The target was the dimerisation domain-containing protein of a plant O-methyltransferase, from the flowering-plant group Mesangiospermae; the sequence used may represent just one domain.

Target sequence: MSDKEEAAVQTEIEMWKYVFGFSNIAVVKCAFELGIANAIENHQGPITLTDLSVGCNPSSLYRIMRFLVHHNIFKEQLTADGTKGYIQTPLSRRLLGPGEKNMAALFLLENNPVMLASWNFLSSHFRLNMSMPFEAAHGDNHWKYTAENPGHSNLFNDGMACNARNMVSNMVEKCIEVFDGNL

The site was mostly helical and rich in aromatic and other hydrophobic side chains, with some polar groups among them. Against it lay a 66-residue helical minibinder.

Starting binder: DDDLFSLILEYLFAHALVNKEYVLNFVKNVKKEADDDDDDDDVDVFVDVVLEMVDDNDEEVEELRR

Here is the predicted structure of the unmutated complex.
């Protein structure tokens, strides 16, 4: 394969990341909604597909778990008796409930249909100088929408608190490194 | 760490284009979360950078700069 042909393939691979971006998010969201990370955590060691499949179709779950393992969301590890099981990774631990580096509330907010709809109006905002994309999608600005929709208000507040906590933690860590280096 | 900080600023800039109340609420929460931290000056610098992403004439923006 020539260098020019290889560069063309790499360009296509990069473009596929934009084509598939939503699919990756949707599968991770599915894993979160099924409570997979919490089920693994509560099992205290590698959990088999059979034990993980309680309440859902094992064949369908297997396919999703293959995808999640391929993307390093979860990892395969043998149980004590030699059967394949699943364990957490640093990525999946970010989706567990309460924790110092938890990103679950932010992930749920960003991937909520109310928040996602606004992005579909971004181009019309620029092209036609129309109302802000959130207002174009929902008929109200965000302030008014949250006042009238308590469920969204709670989701939004939880996501913002999560986001702010993570940001402040990152700033503290960065500030310590800068001061230590300068001293 | 600089890559993470830049990623977060890009994310906030994109949100300012879609829903400026998102950015303003994020700043409120950052200021609340930072009450007990020793790096208040760094938070103020960050807040100033983020607030430049929204309309300067916004009444809420001016309140948050304090």

Binder helix 1 ran from target Met167 toward Trp119, helix 2 from target Phe156 toward Val168, and helix 3 met target Met171. All structures and outcomes described here came from computation, not from experiment. Each round made substitutions in the reference, meaning the best binder so far.

## Round 1

F5Y+H15N+L17M+V18A altered binder helix 1. Phe5 had touched target Met167, Leu17 target Phe126, and Val18 target Ser118, Trp119 and Pro133, while His15 hydrogen-bonded to target Glu110. The variant underperformed in silico and could not be placed reliably. Shrinking His15 and Val18 may have loosened the fit, but no single substitution could be blamed.

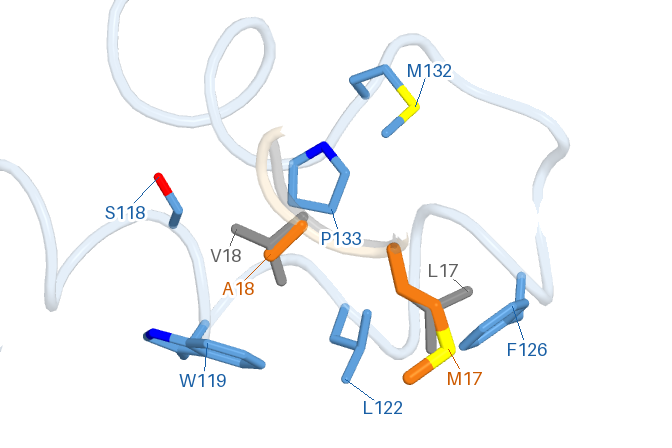
V18A and L17M near target Trp119, Phe126 and Pro133, with old side chains gray, new ones orange and target residues blue. Only one of the repeated predictions is pictured each time, with dashes for its possible hydrogen bonds; the discussion ignores those that don't recur across predictions.

## Round 2

Y22A+A34V+V43I replaced binder Tyr22, which hydrogen-bonded to target Glu110 and lay against Met115, Phe156 and Met160. Binder Ala34 grazed target Val168, and Val43 met target Met171. Computed binding went down, and no dependable arrangement emerged. Alanine lacks both tyrosine's ring and its hydroxyl, making Y22A the likeliest cause.

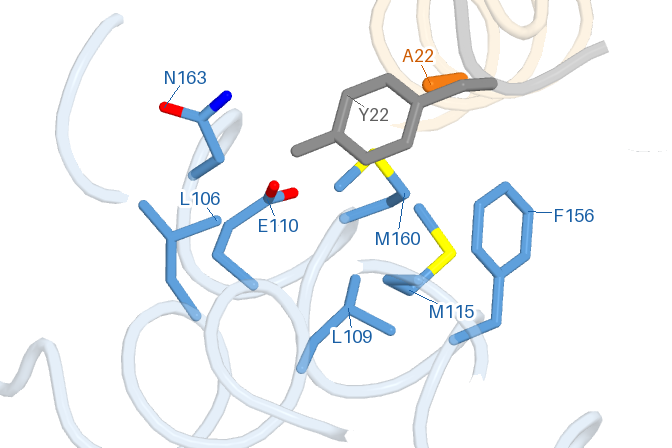
Y22A among target Glu110, Met115, Phe156 and Met160.

## Round 3

N19F+D42V changed binder Asn19, a loop residue against target Phe134 and His142, and Asp42, which skimmed target Met171 and Cys175. The pair gave a predicted gain and became the reference. Phe19 kept the old neighbours and added target Met115 and Phe156, while Val42 settled against target Met171. Both plausibly suited these greasy surfaces better than their polar predecessors.

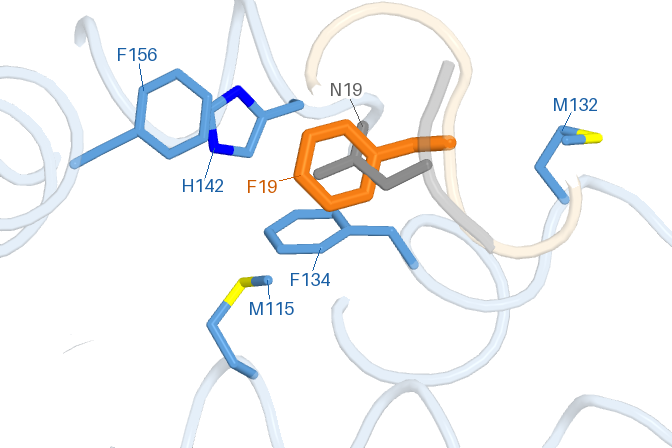
N19F beside target Met115, Phe134, His142 and Phe156.

## Round 4

D37W+F46R replaced binder Asp37, at the fringe of target Val168 and Val172, and Phe46, which rested on target Met167 and Met171. The predicted loss was large, with no trustworthy binding geometry. Arginine's charge probably suited two methionines poorly, although the bulky tryptophan may have contributed.

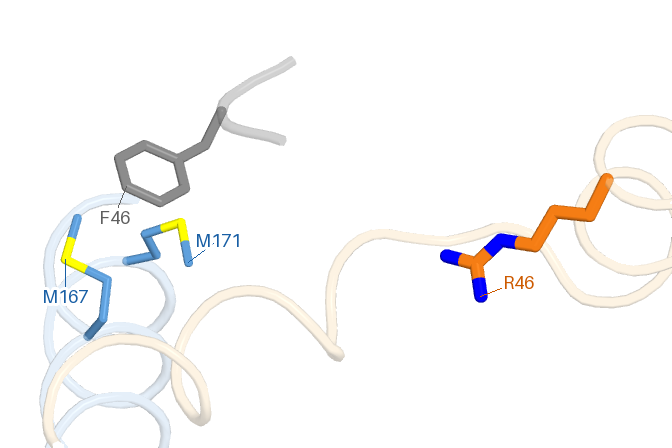
F46R near target Met167 and Met171, overlaid on the earlier design's pose.

## Round 5

F19W+E21P+E33R+E60R enlarged binder Phe19 in its aromatic pocket. Glu21 had brushed target His142 and Trp143, Glu33 lay against target Arg165 and Val168, and binder Glu60 had no lasting partner. The combination was predicted to be harmful. Trp19 and Arg33 kept the same neighbours and Pro21 met target Trp143, but binder Leu17 lost target Leu122. These contacts explained little; repulsion between Arg33 and target Arg165 was one possibility.

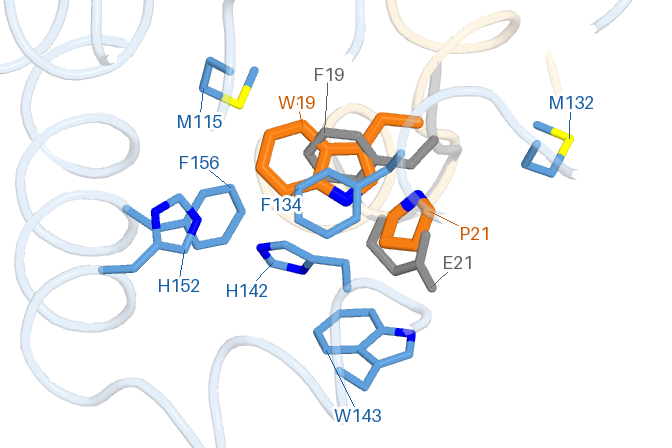
F19W and E21P near target Phe134, His142, Trp143 and Phe156.

## Round 6

D1R+V18W+N25W changed binder Asp1, near the like-charged target Glu177; Val18, which touched target Trp119 and made a backbone hydrogen bond with Phe134; and Asn25, against target Phe156. Computed binding fell steeply, leaving the binder's position uncertain. Two tryptophans may have been too much for spaces that had held small side chains.

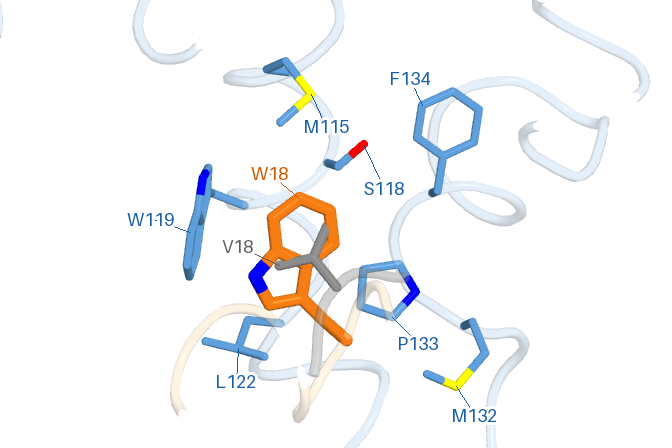
V18W among target Ser118, Trp119, Pro133 and Phe134.

## Round 7

L17Y+V18I+K20R+E33Q involved binder Leu17, on target Leu122 and Phe126; Val18, on target Trp119; Lys20, grazing target Met132; and Glu33, on target Arg165 and Val168. It underperformed in silico. Tyr17 lost target Leu122, Ile18 added target Pro133, Arg20 had no stable contact, and Gln33 kept its neighbours. Tyrosine perhaps fitted this hydrophobic patch less well than leucine.

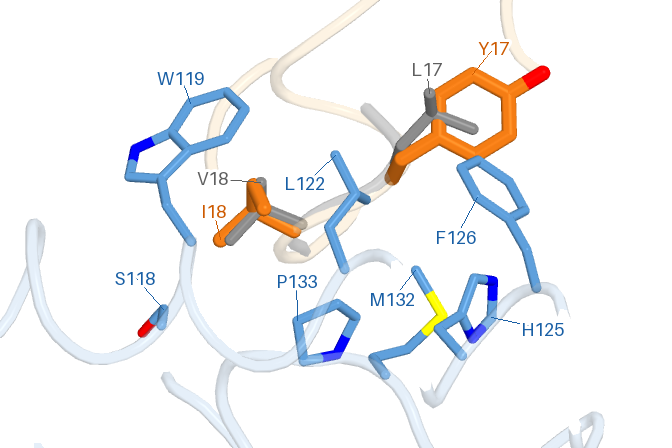
V18I and L17Y near target Trp119, Leu122, Phe126 and Pro133.

## Round 8

A16E+V18M+E21Q+F46R altered two peripheral binder residues, Ala16 near target Met132 and Glu21 near target His142 and Trp143, plus Val18 on target Trp119 and Phe46 on target Met167 and Met171. It was predicted to destabilize the complex severely, and no credible placement resulted. Arg46 had now appeared in two large losses, casting suspicion on charge there without isolating it.

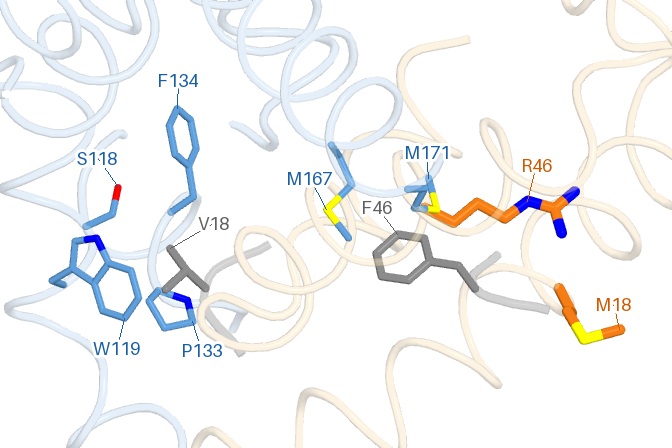
V18M and F46R overlaid on the earlier design's pose, with target Trp119, Phe134, Met167 and Met171.

## Round 9

H15L+E21V+F26V replaced binder His15, partner of target Glu110 and Trp119; Glu21, skirting target His142 and Trp143; and Phe26, against target Asn163, Ala164 and Met167. A large predicted loss followed, without a reliable complex. Leucine cannot make histidine's side-chain hydrogen bond, and valine covers less surface than phenylalanine; either could have mattered.

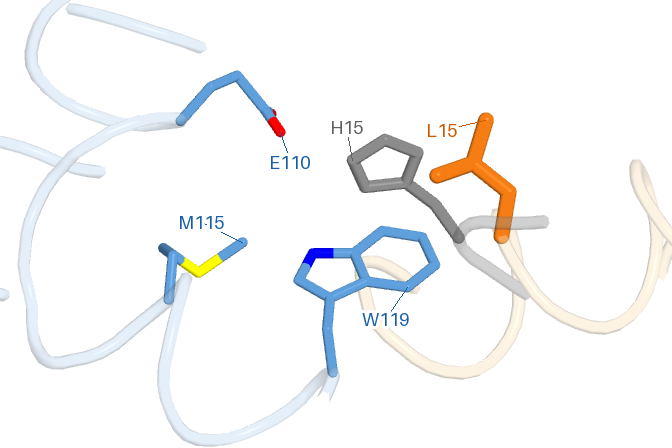
H15L overlaid on the earlier design's pose, beside target Glu110, Met115 and Trp119.

## Round 10

D2S+D37K+D38V replaced three aspartates in binder loops. Asp2 formed a salt bridge with target Lys174, Asp37 grazed target Val168 and Val172, and Asp38 had no consistent partner. Computed binding went up sharply, and the variant became the reference. Lys37 and Ala34 now lay against target Val168, and Val38 took over target Met171 from binder Val42 and Val43. Better hydrophobic coverage, or less crowding of negative charge, may have outweighed the lost salt bridge.

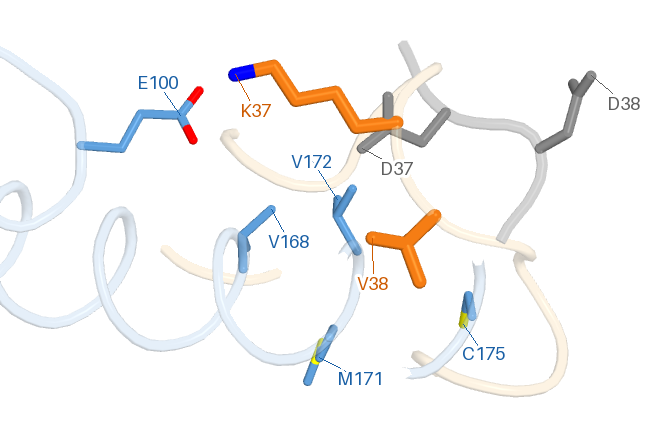
D37K and D38V near target Val168, Met171 and Val172.

## Round 11

L4V+I8V+D40K+V61A changed binder Leu4, just reaching target Asn170; Ile8, on target Met167; and Asp40 and Val61, both without regular target partners. The set was predicted to be helpful and was carried forward. Val4 and Val8 kept the same contacts, and binder Val30 lost one with target Met167, so the interface did not explain the gain.

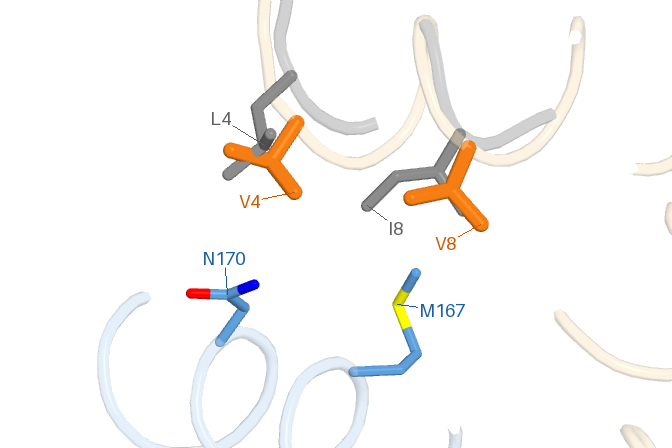
I8V and L4V beside target Met167 and Asn170.

## Round 12

Y22L+N29M+A34S revisited binder Tyr22, hydrogen-bonded to target Glu110, along with Asn29 on target Met160 and Ala34 on target Val168. It underperformed badly in silico. Leu22 touched target Phe156 and Met160 but not Glu110 or Met115. Met29 added target Asn157 and Ala161, Ser34 kept its partner, and binder Tyr11 hydrogen-bonded to Glu110. As in round 2, losing Tyr22 seemed costly, here despite new contacts.

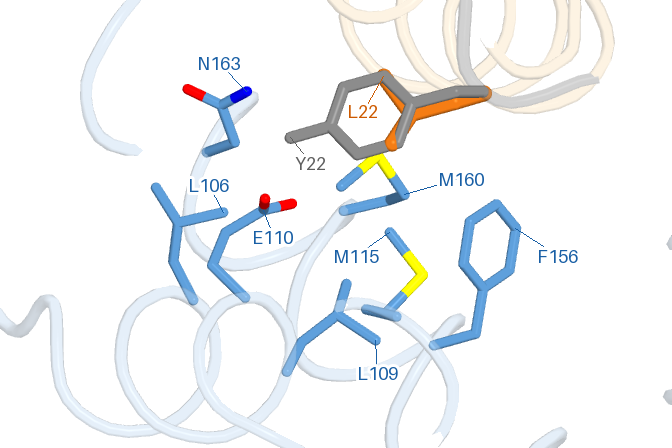
Y22L among target Glu110, Met115, Phe156 and Met160.

## Round 13

F5Q+N25A+V49E replaced binder Phe5, now spanning target Met167, Asn170, Met171 and Lys174; Asn25, on target Phe156 and Met160; and Val49, outside the interface. It was predicted to be harmless but no better, so the reference stayed. Gln5 retained only target Met167, while Ala25 kept both neighbours. Phe5's broad contact apparently counted for less than its extent suggested.

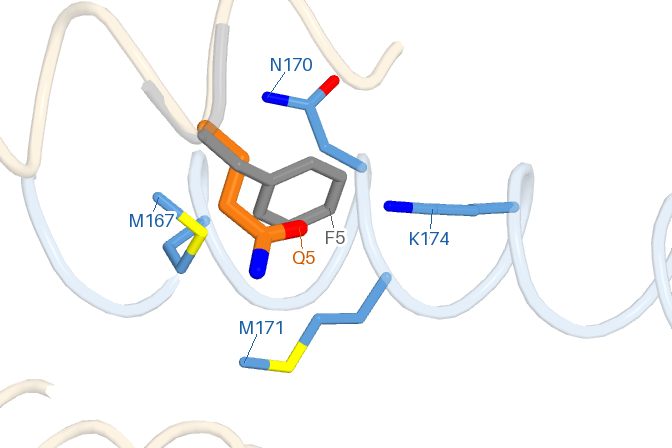
F5Q beside target Met167, Asn170, Met171 and Lys174.

## Round 14

F5Y+A14V+A34E changed binder Phe5 on that same patch, Ala14 on target Trp119, and Ala34 on target Val168. Computed binding dropped markedly. Tyr5 kept only target Met167 and Met171, Val14 still met Trp119, and Glu34 lost steady contact. A charge facing hydrophobic Val168 was a plausible cause, though the other substitutions could not be excluded.

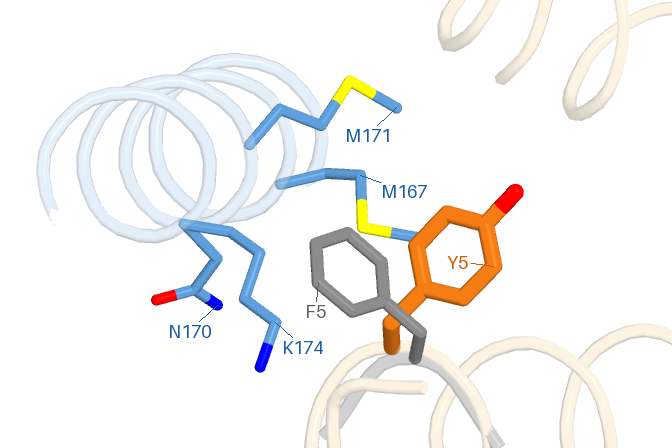
F5Y near target Met167, Asn170, Met171 and Lys174.

## Round 15

F5Q+A14V again changed the binder residues on target Met167 and Trp119, respectively. Computed binding was about level, and the reference remained. Gln5 and Val14 held those partners, and binder Val4 pressed against target Asn170. Valine thus seemed tolerated at position 14, pointing to A34E or F5Y in the previous round.

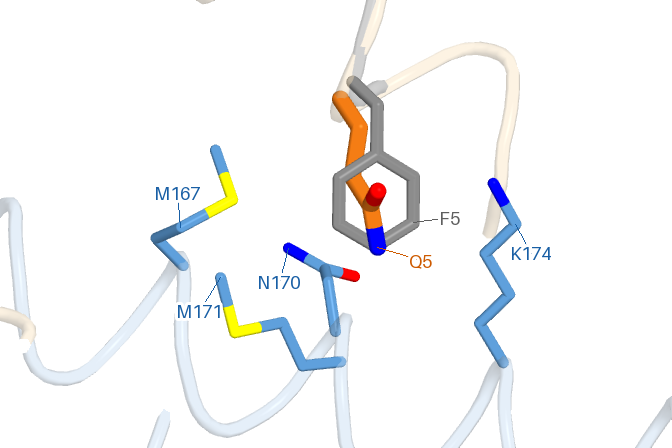
F5Q with target Met167, Asn170, Met171 and Lys174.

## Round 16

F5Q+N25A repeated round 13 without V49E, changing binder Phe5 by target Met167 and Asn25 by target Phe156 and Met160. It matched the reference in silico and was not adopted. Those contacts persisted, and Gln5 hydrogen-bonded to target Asn170 without evident benefit. The comparison suggested that V49E had been neutral.

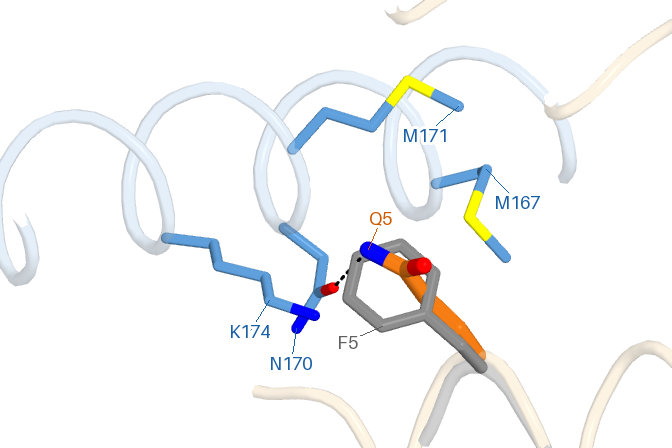
F5Q alongside target Met167, Asn170, Met171 and Lys174.

## Round 17

F5M+H15T+F46V replaced binder Phe5 and Phe46, both touching target Met167 and Met171, and His15, hydrogen-bonded to target Glu110. The result was a predicted loss. Met5 retained target Met167 and Asn170, Thr15 lost Glu110 and scarcely reached target Trp119, and Val46 kept only Met171. Since position 5 had tolerated glutamine, the shorter side chains at 15 and 46 were the likelier causes.

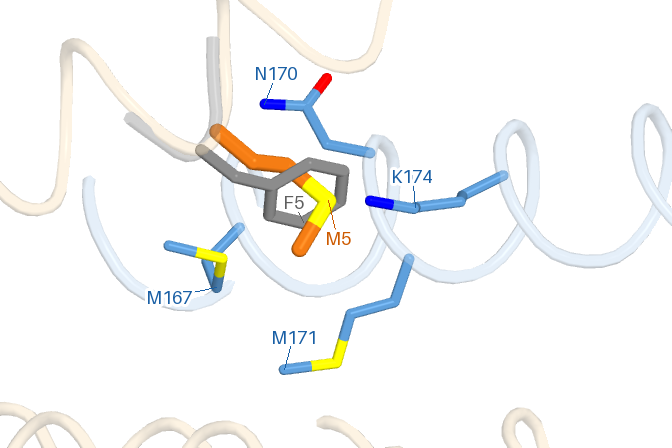
F5M near target Met167, Asn170, Met171 and Lys174.

## What the predictions favored

The best design came from round 11 and carried D2S+L4V+I8V+N19F+D37K+D38V+D40K+D42V+V61A. It far outperformed the start in silico, with a confidently modelled interface.

Final binder: DSDVFSLVLEYLFAHALVFKEYVLNFVKNVKKEADDKVDKDVVDVFVDVVLEMVDDNDEEAEELRR

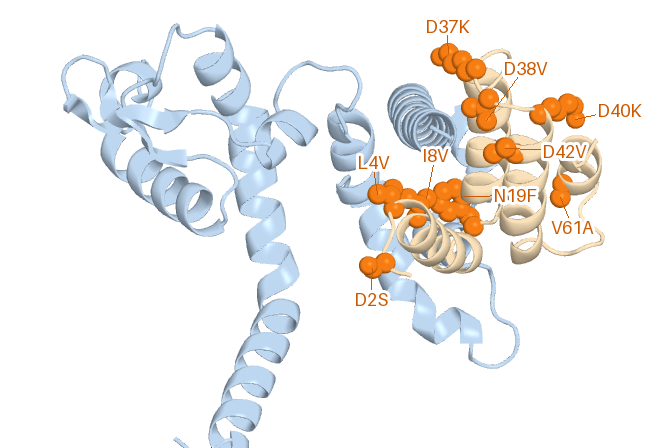
The final complex, with the target pale blue, the binder pale orange and side chains changed from the start as orange spheres.

The predictions favored a hydrophobic binder face with His15 and Tyr22 supplying both rings and hydrogen bonds to target Glu110. Around them, the preferred binder had compact aliphatic Leu17 and Val18 against target Leu122 and Trp119, and Phe19 in the pocket lined by target Phe134 and Phe156. Aromatic Phe26 and Phe46 covered target Met167, small Ala34 faced target Val168, and a less acidic loop brought Val38 to target Met171. Binder positions 5, 14 and 25 allowed some variation.

The predictions disfavored variants that removed either Glu110 partner, replaced binder Val18, shrank Phe26 or Phe46, or put charge at binder positions 34 or 46. Because substitutions came in groups, these preferences remained inferences about individual positions.